# Designing a minibinder against Cytophagales DinB

The site on the damage-inducible protein DinB from Cytophagales is largely hydrophobic, with aromatic, aliphatic and methionine side chains spread over helices, strands and loops, and basic residues among them. A binder has to cover this uneven, oily surface while accommodating its charges.

Target sequence: MSETLPQPTIQAAYAQELKHELQLTRRLLERVPTDRFDWAPHPKSMPIGKLATHMANLLTFVERSLQGPETDMLTVAPPPALSSTDDLLSRFDVNAASIQQAVVQAADEAWQQPWVMRRGEQVIFNMPRRAVARVLVLNHLIHHRGQLSVYLRLLDIPVPSIYGPSADER

Starting binder, a helical design of 66 residues: GVEELIEYLLDIFGGLFPEMALALLELAAENGVEDKVEELYEMLQQSDDADARARAAEIYEEYRAQ

Predicted complex (target, then binder):
């Protein structure tokens, strides 16, 4: 009897993709210049420090959605703003470790279940946990990473290779 | 507080999910956070989701009637 390789579960496929994307994202985050945290390319655009902080904070929503059926936002303090790249990387690394652990530990059945974000009795948001992980967090992170690469270019900071070479890195 | 929660969720999600923006609009209206009511209403009126636009207008009209 020949043994076939198991098909990757939703959890296993996401975990592998997430690990890769977090490593790529960190390469851009570490290039954010502390002395330019308040710089923005336009008055209507996020400053680079806020954009990078937002990218790190996104990760917590996958973990919340996989830990239970709901989160009451009355119990959640917004994380403080950051003012240095070292603090940014520390927050990103903590959040990246937590999300990867949560993803590995979640059963496949949990991914199909809804997650409800609420404030007291009011529902703010209701979405399947797999959609939280995909749309709200991973797609969103990759979108902002594209924005960040342009910010780095505008500041004359070398852009790392992501999915292929850049002008600065093969 | 309520204003800080609304800011936090808007910073993360913006108008990505009209259903969330509507819930935040209701929350702002219920708590009298006028700047957020105006911001969320204008955001929702730019949505491609016609039901979201109509529901936002309903919430806004109720708020202004108070």
């Amino acid at each position: 009897m020949s043994e076939t390789l198991p098909q990757p579960t939703i959890q296993a496929a996401y975990a592998q993709e997430l690990k890769h994307e977090l490593q790529l994202t960190r390469r851009l985050l570490e290039r954010v210049p502390t002395d330019r945290f308040d710089w923005a390319p336009h008055p209507k655009s996020m400053p680079i420090g806020k954009l990078a902080t937002h990218m790190a904070n996104l990760l917590t929503f996958v973990e919340r959605s996989l830990q239970g059926p709901e989160t009451d936002m009355l119990t959640v303090a917004p994380p403080p703003a950051l003012s240095s790249t070292d603090d940014l990387l520390s927050r990103f690394d903590v959040n990246a470790a937590s999300i990867q652990q949560a993803v590995v530990q979640a059963a496949d059945e949990a991914w199909q279940q809804p997650w409800v974000m609420r404030r007291g009795e009011q529902v703010i948001f209701n979405m399947p946990r797999r959609a939280v992980a995909r749309v709200l967090v991973l797609n969103h992170l990759i979108h902002h990473r594209g924005q960040l690469s342009v910010y780095l270019r505008l500041l004359d900071i070398p852009v790392p290779s992501i999915y292929g070479p850049s002008a600065d890195e093969r | 507080g309520v204003e800080e929660l609304i800011e936090y969720l808007l910073d993360i999600f913006g108008g990505l999910f009209p259903e969330m923006a509507l819930a935040l609009l209701e929350l702002a209206a219920e708590n009298g956070v006028e700047d957020k009511v105006e911001e969320l209403y204008e955001m929702l009126q730019q949505s491609d989701d016609a039901d979201a636009r109509a529901r936002a207008a309903e919430i806004y009209e109720e708020y202004r009637a108070q």

Binding verdicts here come from scoring predicted interfaces, so structures and outcomes alike are computed, not measured. Mutations are always in the binder. Each variant is built from and compared with the reference, the best design up to that point.

## F17->V

F17, in the loop after the binder's first helix, rests against target F125, M127, V135 and L136. F17->V is computed to be unfavorable, and the variant has no reliable placement. Valine is probably too short to span this hydrophobic patch.

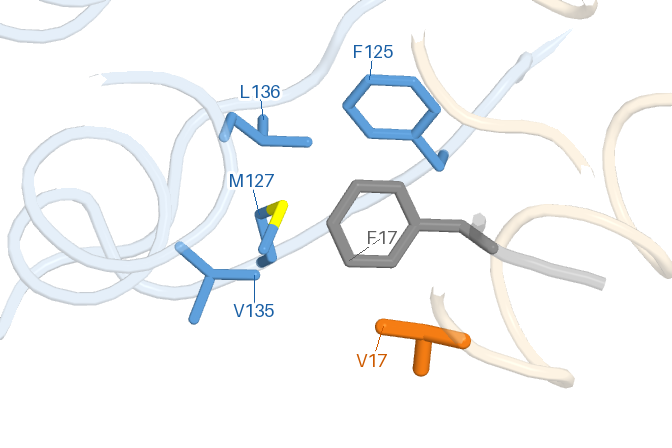
F17->V beside target F125, M127, V135 and L136, with the old side chain gray, the new one orange and target residues blue. Only one of the repeated predictions is pictured each time, with dashes for its possible hydrogen bonds; the description keeps to bonds found in a majority of the models.

## D11->R

D11, in helix 1, forms a salt bridge with target K50 and a backbone hydrogen bond to target H54. Arginine here is computed to be unfavorable. The binding mode becomes uncertain, plausibly because a positive charge now faces the lysine.

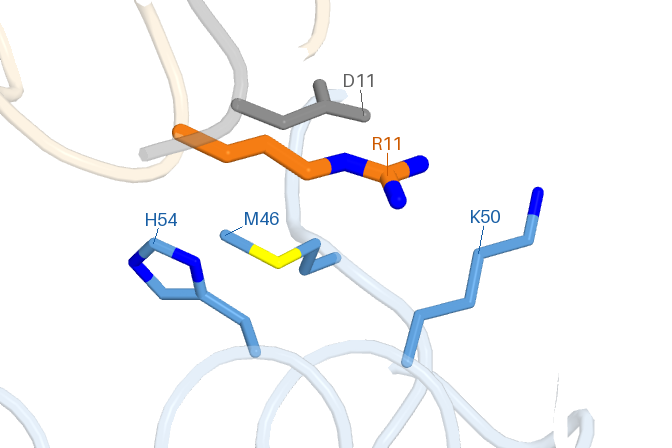
D11->R with target M46, K50 and H54.

## F17->D

This variant puts aspartate in place of the ring that contacts target F125, M127, V135 and L136. The mutation is computed to be unfavorable, with no dependable pose. Like valine, aspartate lacks the ring's reach, and burying its charge would likely be costly.

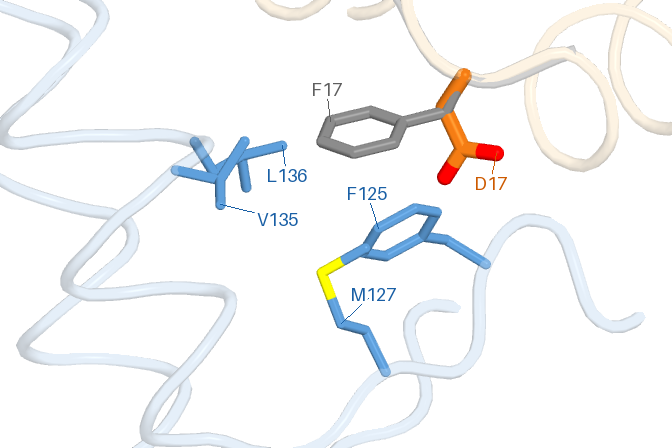
F17->D laid onto the reference pose, with target F125, M127, V135 and L136.

## F13->Q

From helix 1, F13 meets target F61, M117 and L136. The computed effect of F13->Q is unfavorable. No clear complex emerges, which suggests that a polar amide is a poor substitute for a ring among these nonpolar groups.

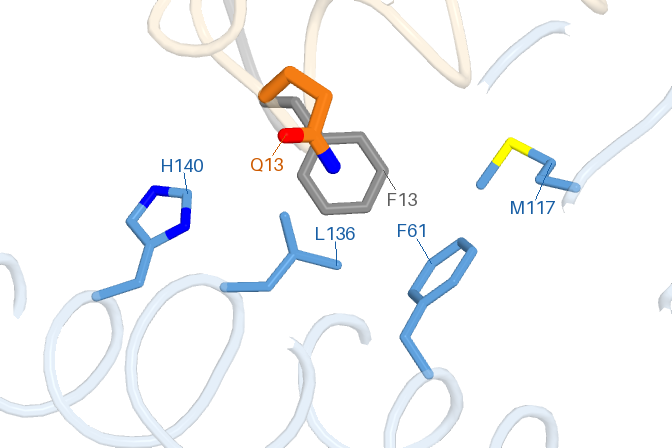
F13->Q laid onto the reference pose, with target F61, M117, L136 and H140.

## Y8->W

Y8, in helix 1, lies against target F61, M73, P78 and P79. Y8->W is computed to be strongly favorable and becomes the reference.

W8 keeps F61 and both prolines, trades M73 for target N57, and the pose shifts. Binder L5 moves from target M73 and R119 to V76, binder L9 moves from target M117 to M73, and binder F13 gains target W115. Aromatic rings pack well against prolines, but the benefit may owe as much to this reseating as to the larger ring.

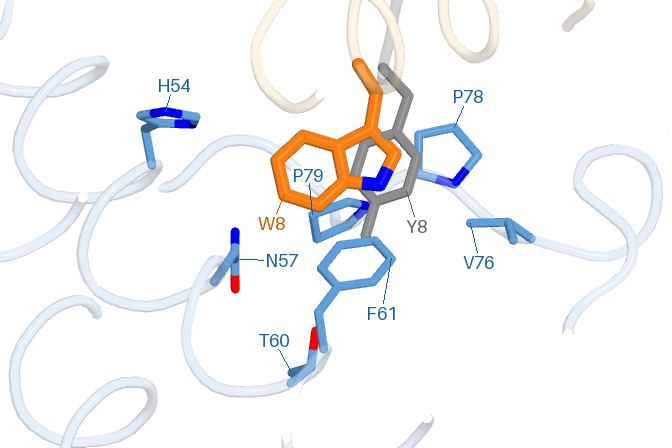
Y8->W with target N57, F61, V76, P78 and P79.

## L5->F and L27->Q

L5 in helix 1 now touches target V76 and P78, while L27 in helix 2 touches target L74. Together the mutations are computed to be strongly unfavorable, and the binder's position is unresolved. Crowding by phenylalanine or a weakened hydrophobic contact at position 27 could be responsible.

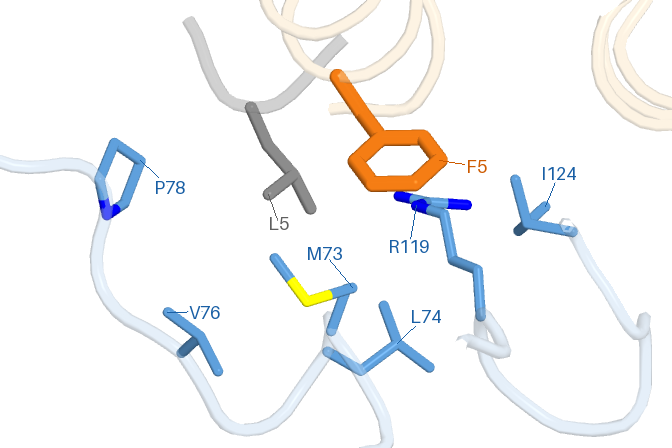
L5->F with target M73, L74, V76 and P78.

## F13->D and A23->D

F13 sits among target F61, W115, M117, F125 and L136, and A23 in helix 2 meets target I124. This pair is computed to be highly unfavorable, giving no trustworthy pose. Both mutations push charge against nonpolar surface, so either could do the damage.

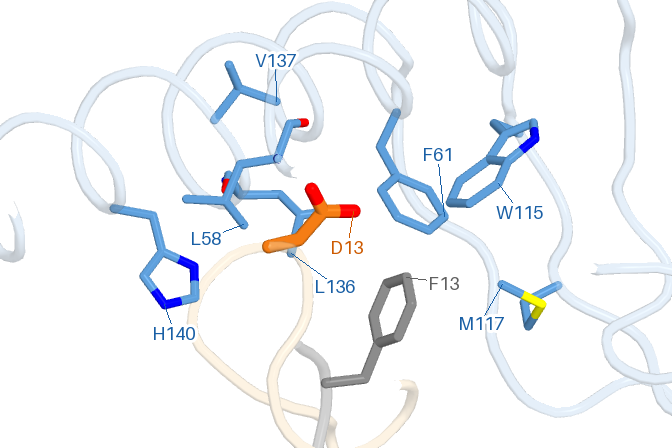
F13->D laid onto the reference pose, with target F61, W115, M117 and L136.

## E4->I

E4, near the start of helix 1, only grazes target P78. Isoleucine is computed to be strongly unfavorable, and the model cannot place the binder with confidence. So faint a contact does not explain the result.

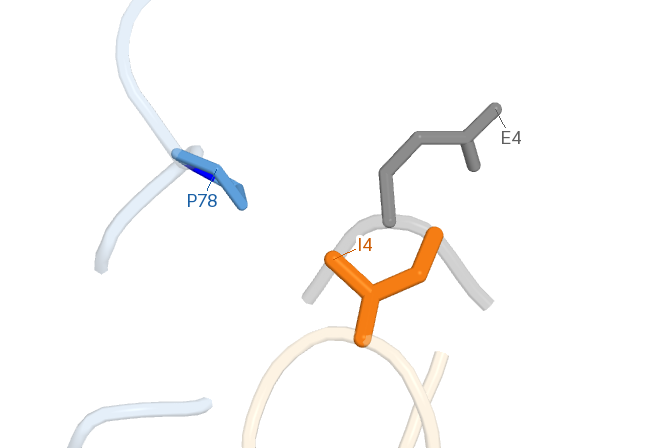
E4->I next to target P78.

## F13->H and E30->D

F13 fills the hydrophobic cluster around target F61 and W115, and E30 in helix 2 pairs with target R119. The combination is computed to be very unfavorable, with no settled binding mode. Histidine may be too polar for the cluster, or aspartate too short for the salt bridge.

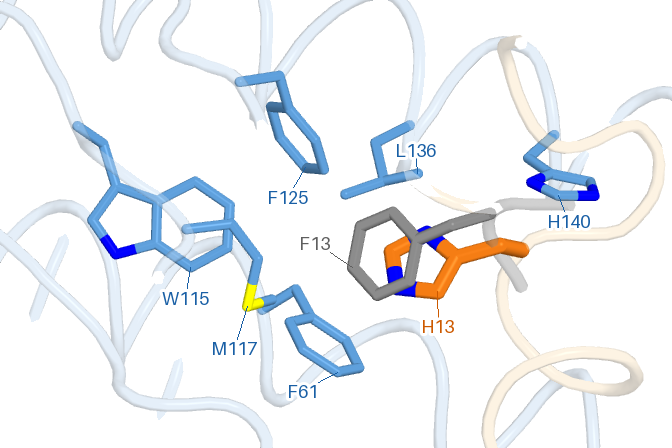
F13->H laid onto the reference pose, with target F61, W115, M117, F125 and L136.

## L16->M and N31->H

L16, at the end of helix 1, brushes target L136, while N31 in helix 2 has no lasting target contact. The variant is computed to be favorable, and both mutations enter the reference.

M16 lies against target V135 and L136, and H31 stays off the interface. Binder W8, F13 and M20 lose target N57, W115 and M117, respectively. Methionine's flexible reach is a plausible cause of the gain, though it is not tested alone.

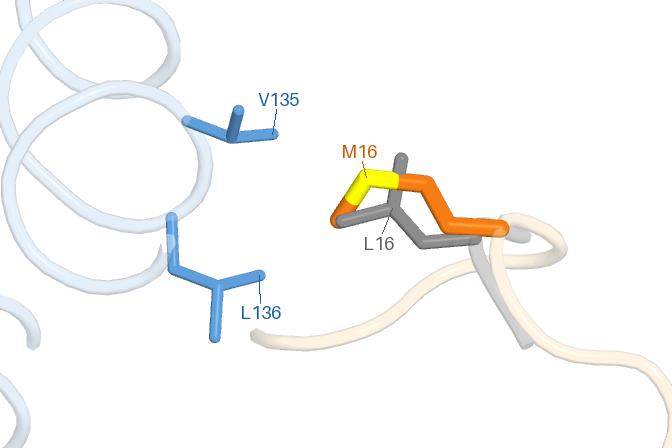
L16->M with target V135 and L136.

## W8->Y and M43->R

W8 contacts target F61, V76, P78 and P79, whereas M43 in helix 3 makes no consistent contact. These mutations are computed to be favorable and are carried forward.

Y8 keeps those partners and adds target N57, while R43 remains clear of the target. Binder F13 regains target W115, and binder M20 exchanges target M73 for M117. Tyrosine now touches V76, unlike at the start, so the shifted pose apparently does not need tryptophan. The credit cannot be divided between the mutations.

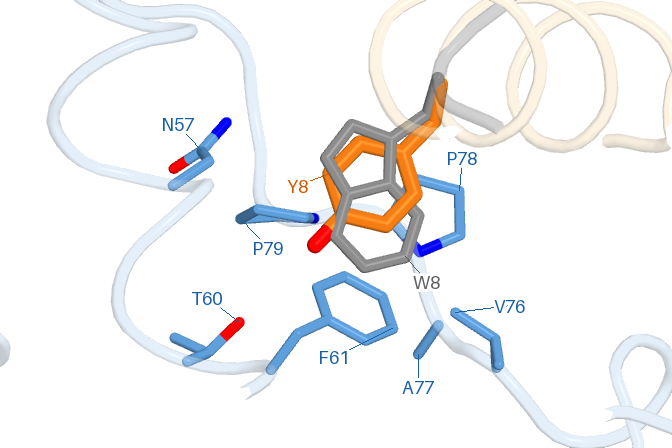
W8->Y with target N57, F61, V76, P78 and P79.

## R64->K

R64, in helix 4, does not engage the target. R64->K is computed to be roughly neutral, so the reference stands. Lysine makes no steady contact either and preserves the charge, which probably explains the indifference.

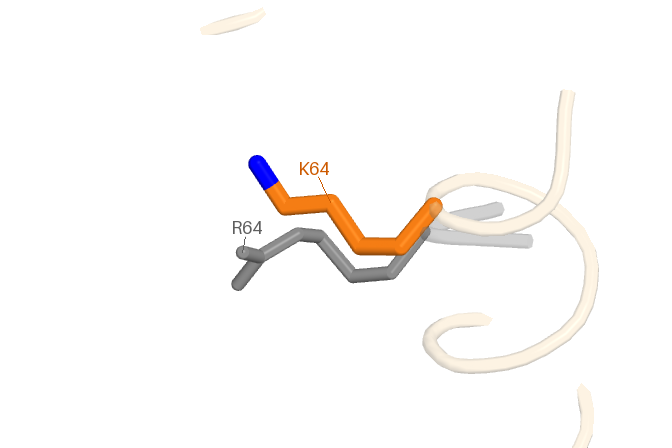
R64->K, with no target residue near enough to draw.

## E26->Y and L27->I

In helix 2, E26 forms a salt bridge with target R119, and L27 touches target L74 and R119. The double mutation is computed to be strongly unfavorable and leaves the pose in doubt. Tyrosine gives up the charge pair, while beta-branched isoleucine may fit the helix or its neighbors less well.

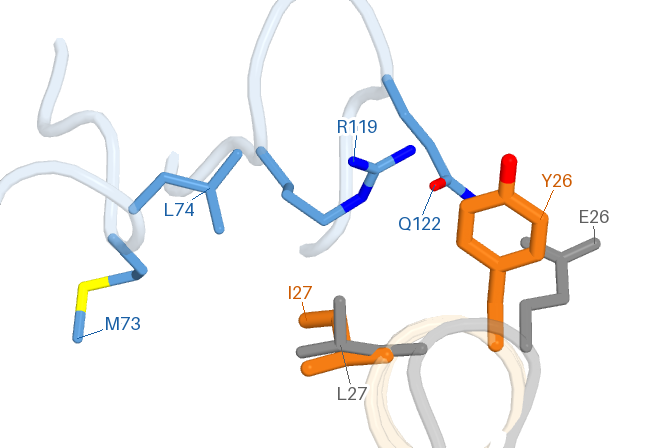
E26->Y and L27->I with target M73, L74, R119 and Q122.

## E4->A and E7->D

E4 skims target P78, and E7, also in helix 1, pairs with target K50. The computed effect is about neutral, and neither mutation is kept. A4 still grazes P78, but the shorter D7 loses the salt bridge. That bridge seems dispensable, perhaps because binder D11 also pairs with K50.

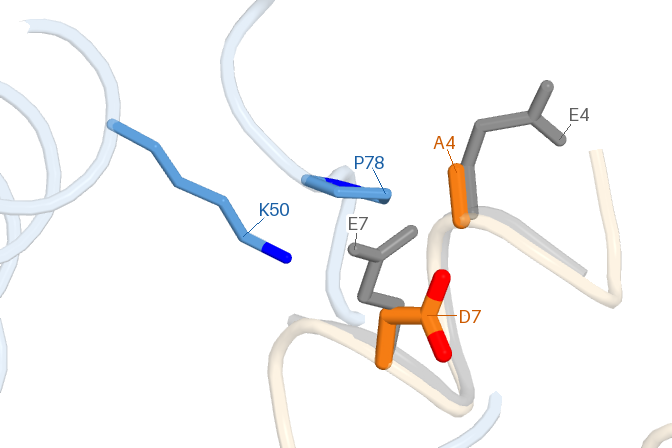
E4->A and E7->D with target K50 and P78.

## E19->S and L40->I

E19 in helix 2 leans on target I124, and L40 in helix 3 has no persistent target contact. This variant is computed to be favorable and takes over as the reference.

S19 keeps the I124 contact and adds a hydrogen bond to that residue's backbone. I40 stays out of contact, and binder M20 recovers target M73. A short hydroxyl side chain plausibly suits the strand's backbone, although I40 may contribute indirectly.

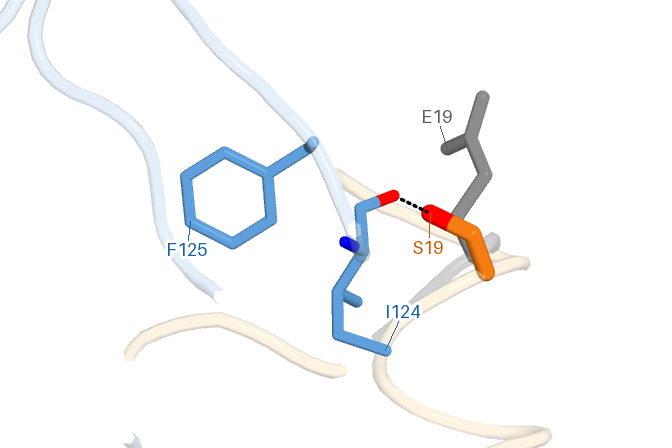
E19->S with target I124 and F125.

## I12->N and L27->M

I12 in helix 1 nestles against target H54, L58 and F61, and L27 meets target L74. The pair is computed to be highly unfavorable, with no credible docking. Asparagine in a mostly nonpolar recess is the likelier problem, but methionine is not ruled out.

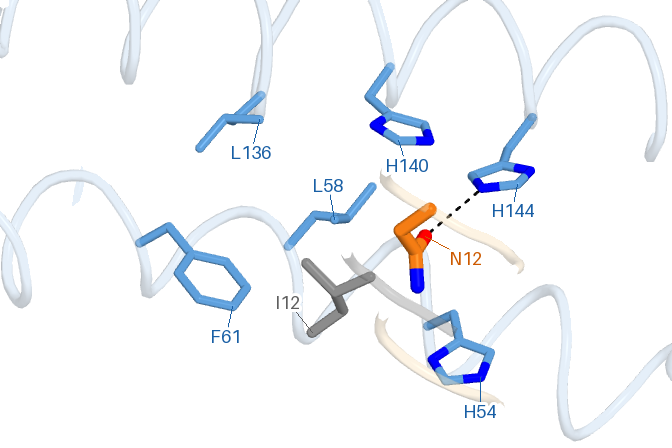
I12->N with target H54, L58, F61, L136 and H140.

## E7->L and M16->W

E7 bridges to target K50, and M16 touches target L136. Changing both is computed to be unfavorable.

L7 makes no steady contact, while W16 reaches target V135 and L136. Binder D11 loses target M46, and binder I12 loses target H54. Since the D7 variant tolerates losing the salt bridge, the bulky indole may be nudging helix 1 out of place, though the mutations are not separated.

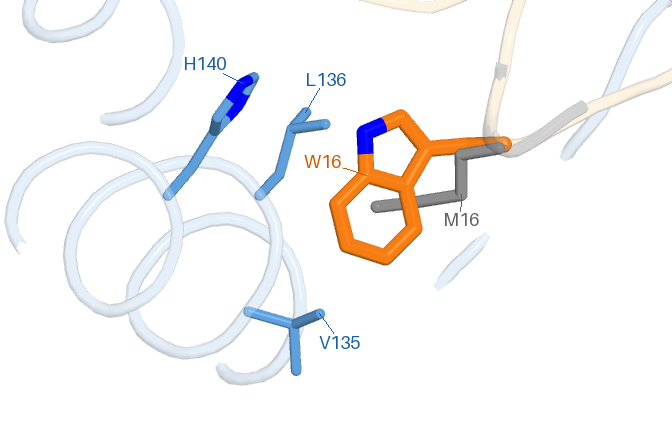
M16->W with target V135, L136 and H140.

## E7->M and A23->R

E7 pairs with target K50, and the small A23 sits against target I124. The result is computed to be strongly unfavorable, and no convincing pose is found. Arginine may be too large and too charged for this close contact, although the loss of the acid at position 7 could also matter.

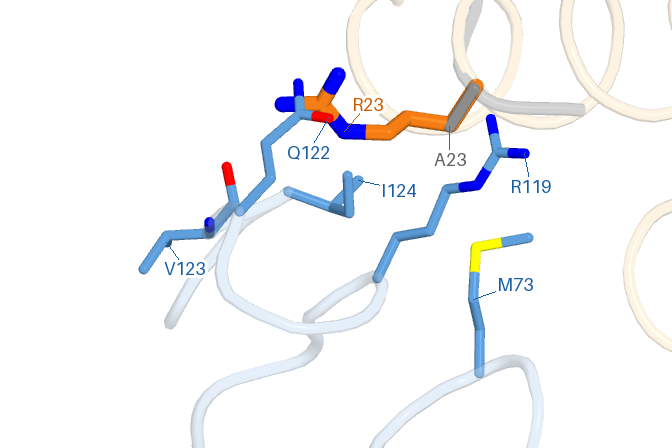
A23->R laid onto the reference pose, with target M73, R119, Q122 and I124.

## F13->Y and M20->Q

F13 contacts target F61, W115, M117, F125 and L136, and M20 in helix 2 contacts target M73, M117, I124 and F125. This variant is computed to be very unfavorable, without a well-defined complex. Each mutation adds a polar group to the hydrophobic center, where it probably lacks a partner.

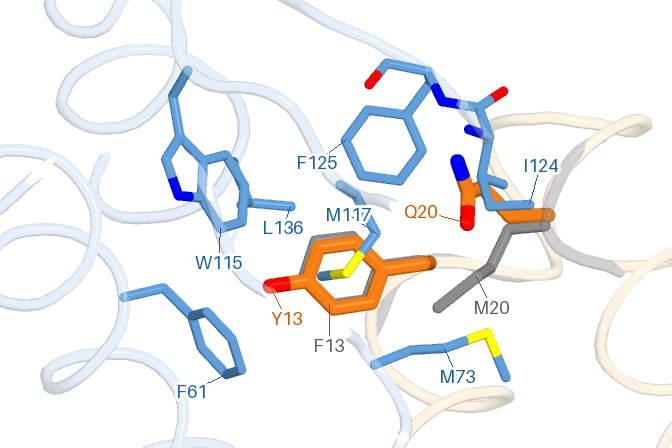
F13->Y and M20->Q laid onto the reference pose, with target F61, M73, W115, M117, F125 and L136.

## The final design

The best design is the E19->S and L40->I variant, which also carries L16->M, N31->H and M43->R, with tyrosine restored at position 8. It is computed to be far more favorable than the start, and its interface is confidently predicted.

Final sequence: GVEELIEYLLDIFGGMFPSMALALLELAAEHGVEDKVEEIYERLQQSDDADARARAAEIYEEYRAQ

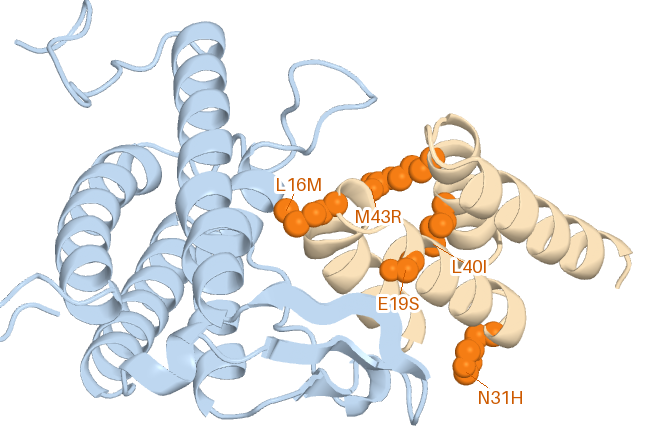
The final complex, with the target pale blue, the binder pale orange and side chains that differ from the start as orange spheres.

## What this target wants

The predictions favor a hydrophobic face built from the binder's first two helices and their connecting loop. At its center, F13 meets the cluster around target F61 and W115, and F17 covers target F125 and M127. Binder I12 and M20 flank them, and position 8 suits tyrosine or tryptophan against target F61, P78 and P79.

Around this core, the favored designs have leucines at binder positions 5 and 27, methionine at 16, alanine at 23 and a serine at 19 that bonds to the target backbone. Support for these comes from paired mutations and is less direct. Binder acids match the target's basic residues: D11 with K50, and E26 and E30 with R119. The salt bridge from binder E7 appears optional.

The predictions disfavor polar side chains in the core, small ones at position 17, a positive charge at 11 and, for unclear reasons, isoleucine at 4. Extra bulk at binder positions 5, 16 and 23 also appears only in variants computed to be unfavorable, apart from the modest step from leucine to methionine at 16.